# Minibinder variants against Vibrio LrpC

The target was LrpC, an HTH-type transcriptional regulator from Vibrio.

Target sequence: MDKLDRKILALYRHDTKISSENIGSAVGLSASAVQRRIKQLRSNNVIEKEIAQLNSGKFGIRMLFMINVDLIHERSSNIGAFEKKMQSDPCVLQCYYVTGETDFCLMIGVSSVEEFDRFTQHRLMSDDNVKSFTSSLVVRKSKTDLSAFIEHPASMDD

Starting minibinder: MSIKELAKLSGSKGGEFNDEIIANLAERVLNGVDEEYPKKGIEIHYERGKPVTVNFYNKKGEKVAELDVPVELYHEFMKELNKAIEEEAKKLQ

All structures and binding outcomes here were computational predictions, and none was measured.

## The binder's second helix and second strand

With the starting design as the baseline, the first variant changed arginine 28 to methionine and glutamate 43 to lysine. Predicted affinity decreased. From helix 2, Arg28 had packed against the target's Leu137 and Val139 and hydrogen-bonded to the Val139 backbone. Methionine kept the packing, but its side chain could not donate that bond. On strand 2, Lys43 rested on the target's Thr134, which glutamate had only grazed. Neither replacement could be assigned the loss alone.

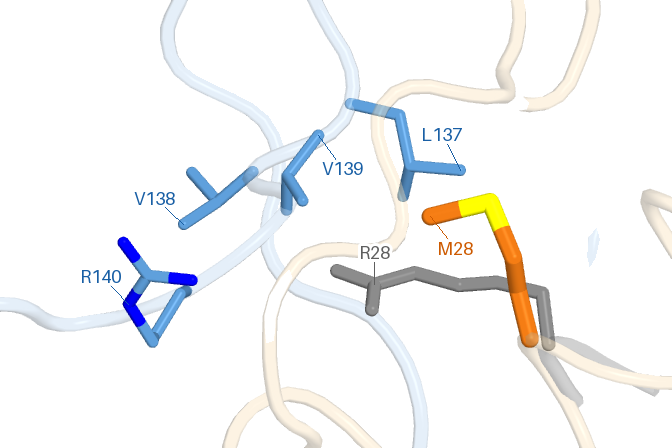
Arginine 28 to methionine beside target Leu137, Val139 and Arg140, with the old side chain gray, the new one orange and target residues blue. The close-ups each come from a single predicted structure, whose polar contacts are dashed; only those that persist from model to model count as bonds in the text.

Arginine 28 to methionine was next paired with tyrosine 46 to phenylalanine, and this variant also ranked worse. Met28 retained only its contact with the target's Leu137. Phe46 reproduced the tyrosine's packing on target Met125 and Phe133 and its backbone bond to Phe133, so removing the hydroxyl had no visible cost in contacts.

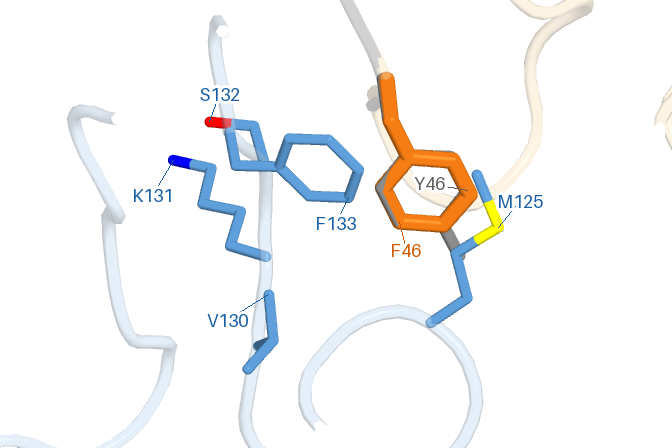
Tyrosine 46 to phenylalanine, with target Met125 and Phe133.

Changing isoleucine 44 to alanine along with tyrosine 46 to phenylalanine sent computed binding sharply down. Both strand positions kept their backbone bonds, but alanine was too short to reach the target's Phe116, against which Ile44 had packed. Losing that hydrophobic contact was a plausible cause, though it was not tested separately.

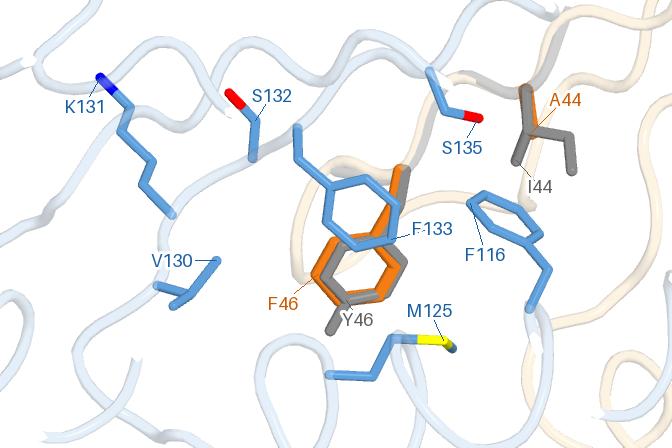
Isoleucine 44 to alanine and tyrosine 46 to phenylalanine, with target Phe116, Met125, Phe133 and Ser135.

## Contacts from the binder's helices and connecting loop

The modelled interface deteriorated severely when arginine 28 to lysine was combined with methionine 78 to valine. No reliable pose emerged, so the new contacts were unknown. In the baseline, Met78 had reached from helix 3 to the target's Val113, Phe116 and Asp117. Valine, shorter and less suited to a helix, may have filled that space poorly, while lysine may not have matched arginine's hydrogen bonding.

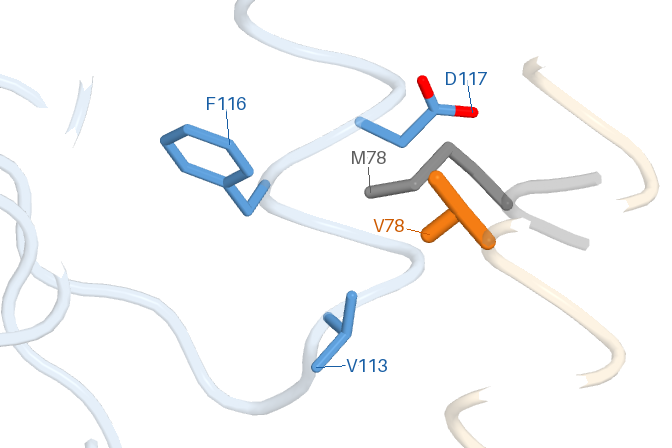
Methionine 78 to valine, with target Val113, Phe116 and Asp117.

A variant carrying valine 29 to asparagine and glutamate 43 to glutamine ranked worse. Val29, in helix 2, had packed on the target's Arg62 and Met63, whereas the polar asparagine only brushed Met63. Gln43 gained packing on target Thr134 and a hydrogen bond to Ser136, but the salt bridge from binder Glu86 to target Arg62 disappeared. The losses around Arg62 may have outweighed the gains along the strand.

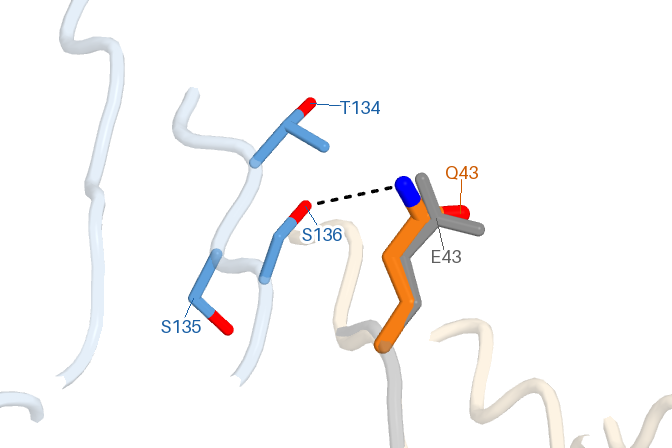
Glutamate 43 to glutamine, with target Thr134, Ser135 and Ser136.

Two loop replacements, valine 33 to aspartate and lysine 39 to tyrosine, left predicted affinity essentially unchanged. Aspartate gave up the valine's packing on the target's Leu64, Arg140 and Lys141, and position 39 stayed at the fringe of target Val139. The Glu86 salt bridge was lost again. These contacts appeared dispensable here, although the two replacements could have offset each other. The baseline stayed in place.

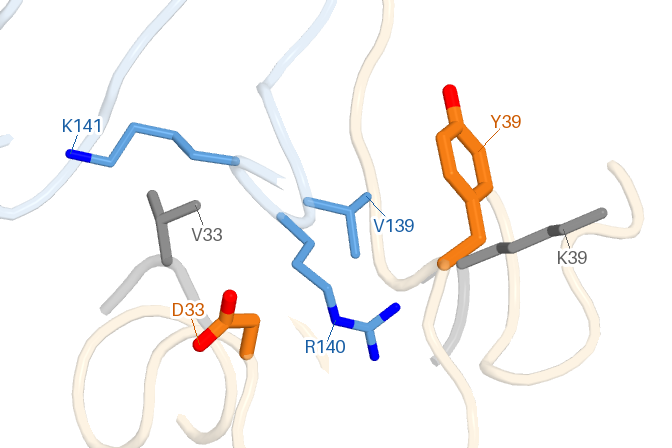
Valine 33 to aspartate and lysine 39 to tyrosine near target Val139, Arg140 and Lys141, with the old binder laid onto the new pose.

In helix 3, histidine 75 to asparagine together with glutamate 86 to glutamine ranked far worse, and the complex could not be modelled with confidence. His75 had hydrogen-bonded to the target's Asp117 and Gln121, and Glu86 had paired with its Arg62. Shortening one side chain and neutralizing the other may have weakened two separate attachment points at once.

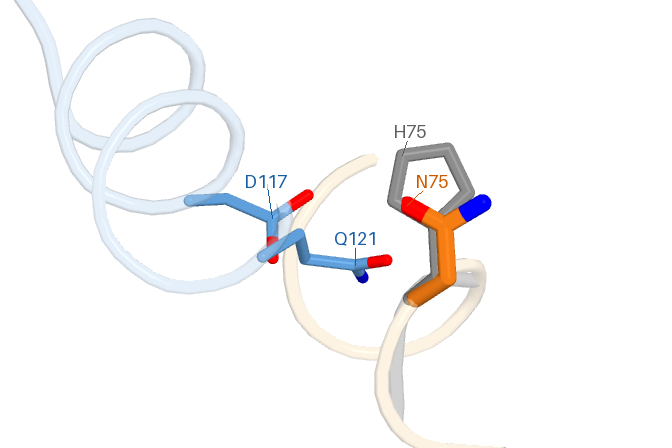
Histidine 75 to asparagine near target Asp117 and Gln121, with the variant laid onto the earlier design's pose.

Arginine 28 to methionine was then made alone, and computed binding fell steeply. Met28 touched the target's Leu137 but lost both the packing and the hydrogen bond at Val139. Binder Ile42, Asn82 and Ile85 also lost contacts, with target Phe65, Glu114 and Val113 respectively. In this baseline, the arginine's bond seemed to help position the wider interface.

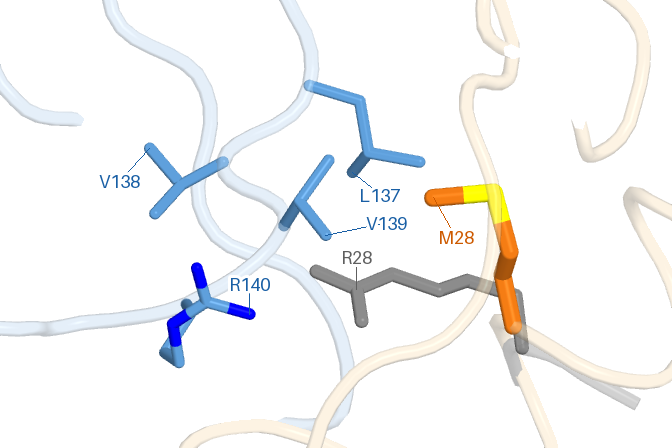
Arginine 28 to methionine, with target Leu137, Val138, Val139 and Arg140.

Predicted affinity decreased with arginine 28 to isoleucine plus glutamate 76 to lysine. The nonpolar Ile28 likewise kept the target's Leu137 and released Val139. Position 76, in helix 3, had no persistent target contact with either charge, which made position 28 the likelier source of the decline.

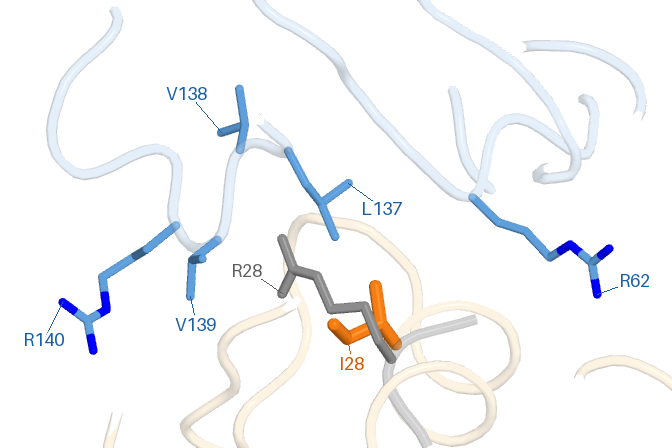
Arginine 28 to isoleucine, with target Arg62, Leu137 and Val139.

## The loop between the binder's helix 2 and strand 2

After the single replacement of glycine 32 to alanine, the modelled interface deteriorated greatly. Glycine had only skimmed the target's Arg62, and alanine made no lasting contact. The neighboring binder Val33 came away from target Leu64 and Lys141, and binder Ile85 from target Val113. The loop may have shifted, but these changes did not account for so large an effect.

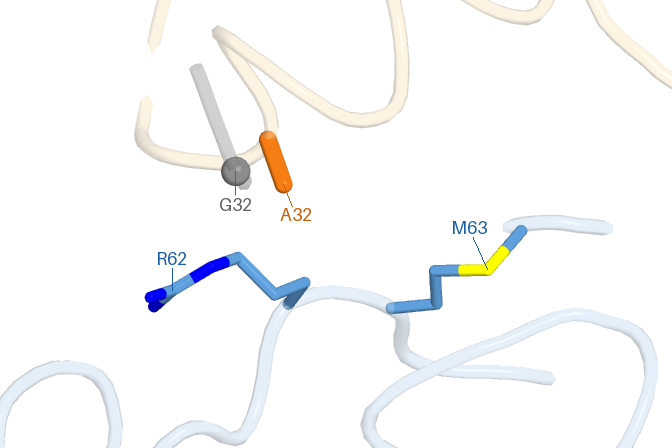
Glycine 32 to alanine, with target Arg62 and Met63.

Valine 33 to isoleucine with aspartate 34 to serine ranked worse. The larger Ile33 spread across the target's Ile61, Arg62, Met63, Leu64 and Lys141, though it no longer packed on Arg140. Ser34 remained as peripheral as the aspartate, and binder Ile85 lost its hold on target Val113. Broader packing by this loop was evidently not enough to improve the prediction.

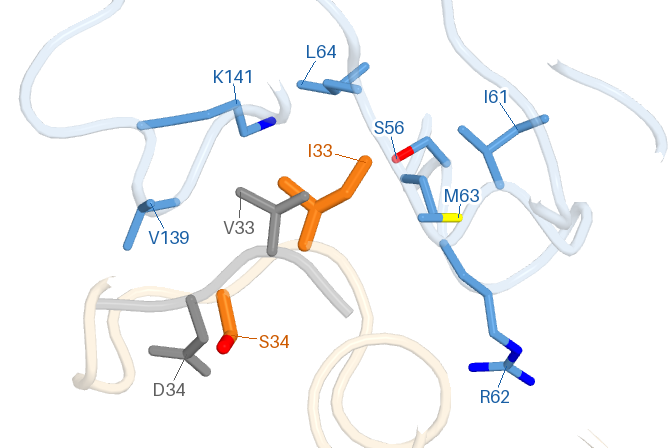
Valine 33 to isoleucine and aspartate 34 to serine, with target Ile61 through Leu64, Val139 and Lys141.

With glycine 32 to glutamine and lysine 40 to phenylalanine, computed binding went up. Gln32 had no stable target contact, and Phe40, like the lysine, scarcely reached the target's Leu137. Binder Val33 again lost its packing on target Leu64 and Lys141. The contacts did not explain the gain, but glycine was clearly not obligatory at position 32. Both replacements were carried into the new baseline.

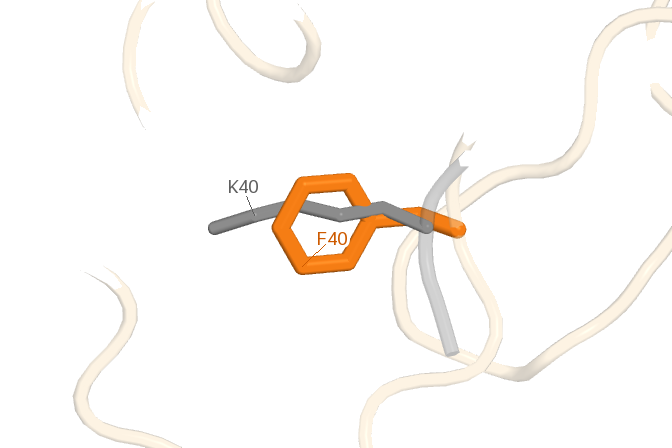
Lysine 40 to phenylalanine, with no target residue near enough to be drawn.

## Around the target's Leu137 and its strand

On this baseline, arginine 28 to methionine increased predicted affinity. Here Arg28 had already lacked its hydrogen bond to the target's Val139 and only packed on Leu137 and Val139. Methionine preserved both contacts, and binder Val29 gained packing on target Met63, although binder Met78 and Asn82 each lost a contact with target Val113. With no bond left to sacrifice, an uncharged side chain probably suited this hydrophobic patch better, which would explain why the same replacement had cost so much earlier. Met28 joined the baseline.

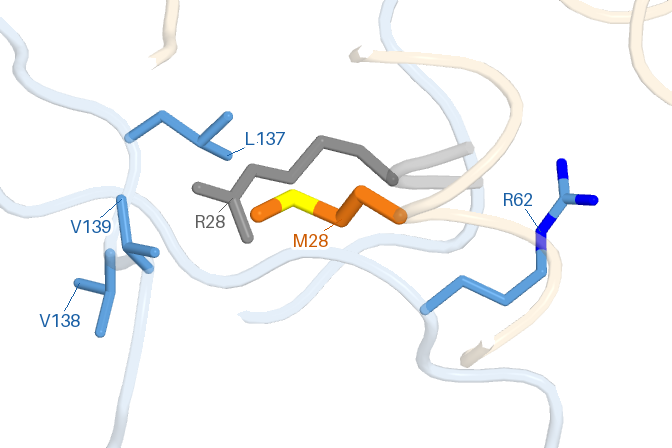
Arginine 28 to methionine, with target Arg62, Leu137, Val138 and Val139.

Isoleucine 42 to lysine ranked far worse. From strand 2, Ile42 had packed on the target's Phe65 and Leu137 and formed a backbone bond with Leu137. Lysine instead made a salt bridge to target Asp117, and the binder shifted, pulling its Met28 off target Val139 and its Val29 off target Arg62 and Met63. A charge at this hydrophobic site apparently disturbed the docking more than the new ion pair could repay.

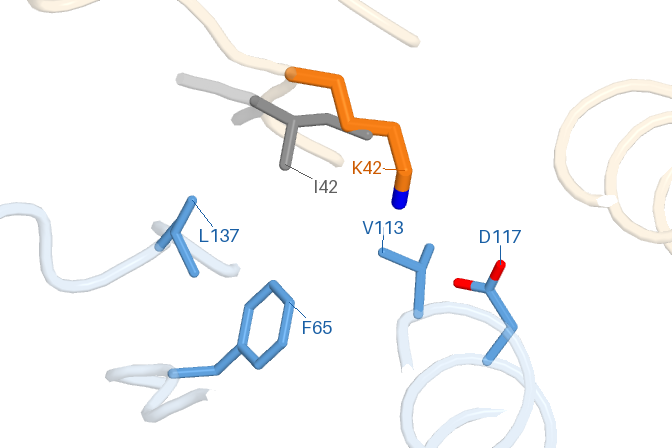
Isoleucine 42 to lysine, with target Phe65, Val113, Asp117 and Leu137.

Computed binding went down for tyrosine 46 to phenylalanine combined with arginine 48 to glutamate. Phe46 once more kept the tyrosine's contacts. Arg48, in the loop after strand 2, had donated hydrogen bonds to the backbone of the target's Met125, Asp127 and Val130 and packed on Asp128. Glutamate retained only the backbone bond to target Lys131. It could not donate to carbonyl oxygens and brought a negative charge toward an acidic loop, making it the more probable cause.

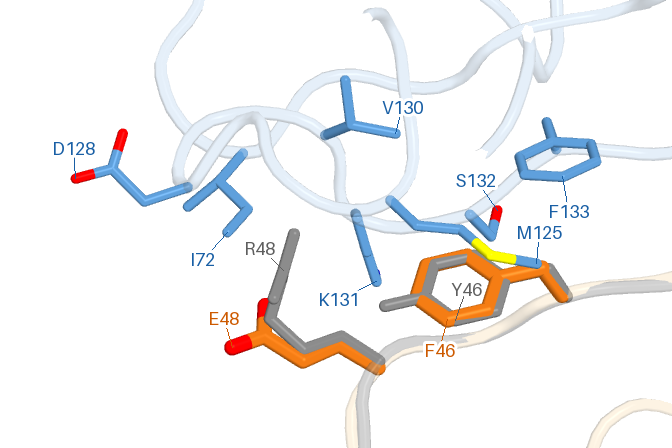
Arginine 48 to glutamate and tyrosine 46 to phenylalanine, with target Met125, Asp128, Val130, Lys131 and Phe133.

The modelled interface improved with methionine 28 to histidine and glutamate 43 to tyrosine. His28 kept the target's Leu137 and Val139 and added Met63. Tyr43 lay across target Thr134, Ser135 and Ser136, where glutamate had made only glancing contact. Binder Asn82 bonded to the backbone of target Val113 and Glu114, while binder Ile42 lost its packing on target Phe65 and Leu137. Either ring could have helped by covering more surface, and the pair entered the baseline together.

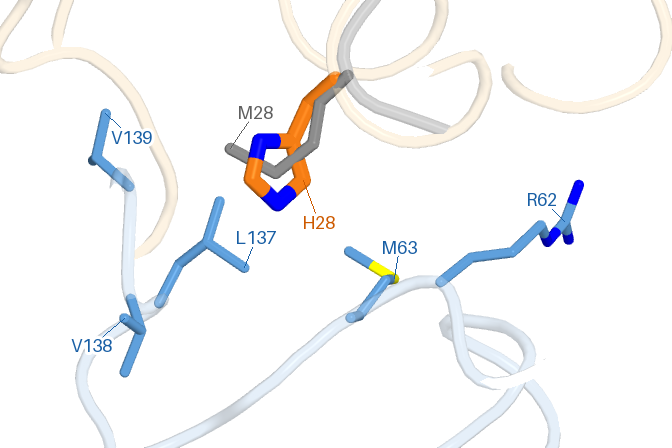
Methionine 28 to histidine, with target Arg62, Met63, Leu137 and Val139.

## The binder's third helix and flanking loops

Proline 38 to arginine with tyrosine 74 to leucine lowered predicted affinity. Pro38 had lain just at the edge of the target's Val139, and arginine found no steady partner. Leu74 still packed on target Met125, but its helix neighbor His75 lost contact with target Gln121, and binder Glu36 lost its backbone bond to target Arg140. The proline may have shaped the loop, or the tyrosine may have supported His75.

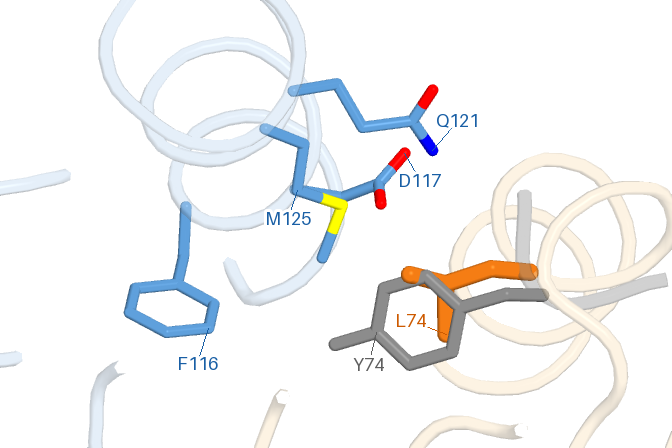
Tyrosine 74 to leucine, with target Phe116, Asp117, Gln121 and Met125.

The variant with arginine 48 to valine and glutamate 86 to aspartate ranked worse. Val48 kept the backbone bond to the target's Lys131 and packed against it, but forfeited the arginine's bonds to Met125, Asp127 and Val130. The shorter Asp86 did not sustain the salt bridge to target Arg62. Either loss could have contributed, and the first echoed the result with glutamate at position 48.

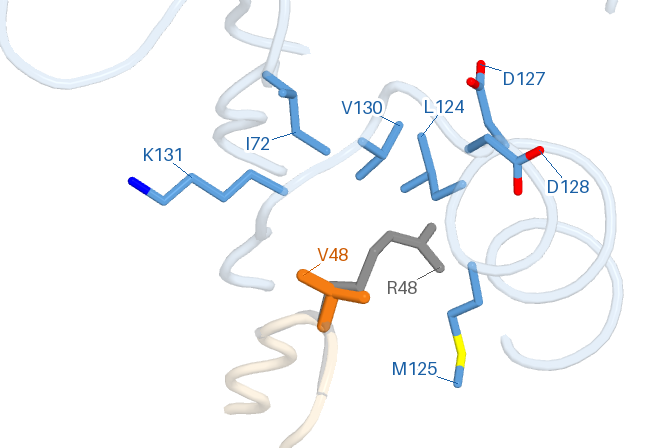
Arginine 48 to valine, with target Met125, Asp127, Asp128, Val130 and Lys131.

## What the target wants from a binder

The best design carried His28, Gln32, Phe40 and Tyr43. It ranked far better than the start, and its interface was modelled with confidence.

Final minibinder: MSIKELAKLSGSKGGEFNDEIIANLAEHVLNQVDEEYPKFGIYIHYERGKPVTVNFYNKKGEKVAELDVPVELYHEFMKELNKAIEEEAKKLQ

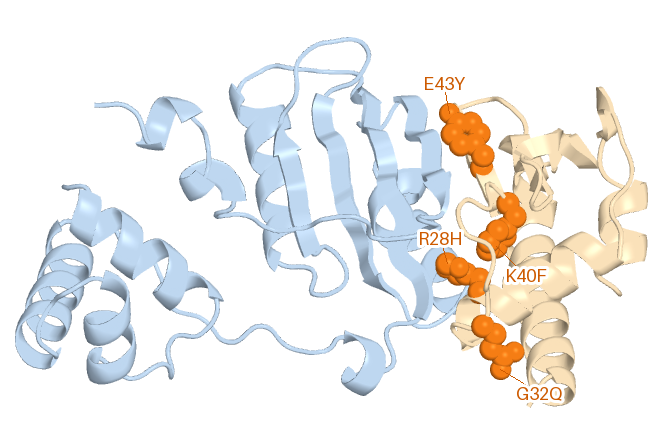
The whole final complex, with the target pale blue, the binder pale orange and side chains that differ from the start as orange spheres.

The predictions favored a binder strand paired with the target's strand, with backbone bonds from binder positions 42, 44, 46 and 48 to target Leu137, Ser135, Phe133 and Lys131. Along it they favored isoleucine over lysine at 42, a bulky hydrophobic residue at 44 against target Phe116, and an aromatic ring at 46 against target Met125 and Phe133. Tyrosine at 43 and a long hydrogen-bond donor, arginine, at 48 completed this edge, though their support came from paired replacements.

On the binder's helix 3, the favored designs kept Tyr74 on target Met125, His75 bonded to target Asp117 and Gln121, Met78 and Asn82 around target Val113, and Glu86 reaching target Arg62. On helix 2, they kept nonpolar Val29 and a residue at 28 that covered the target's Leu137 and Val139. Arginine was preferred there while it bonded to the target backbone, and methionine or histidine served once that bond was gone.

The predictions argued against a positive charge at binder position 42, against losing the donor at 48, and against shortening the side chains that met the target's helices. Extra contacts alone were an unreliable guide, and the value of a replacement depended on the baseline that received it.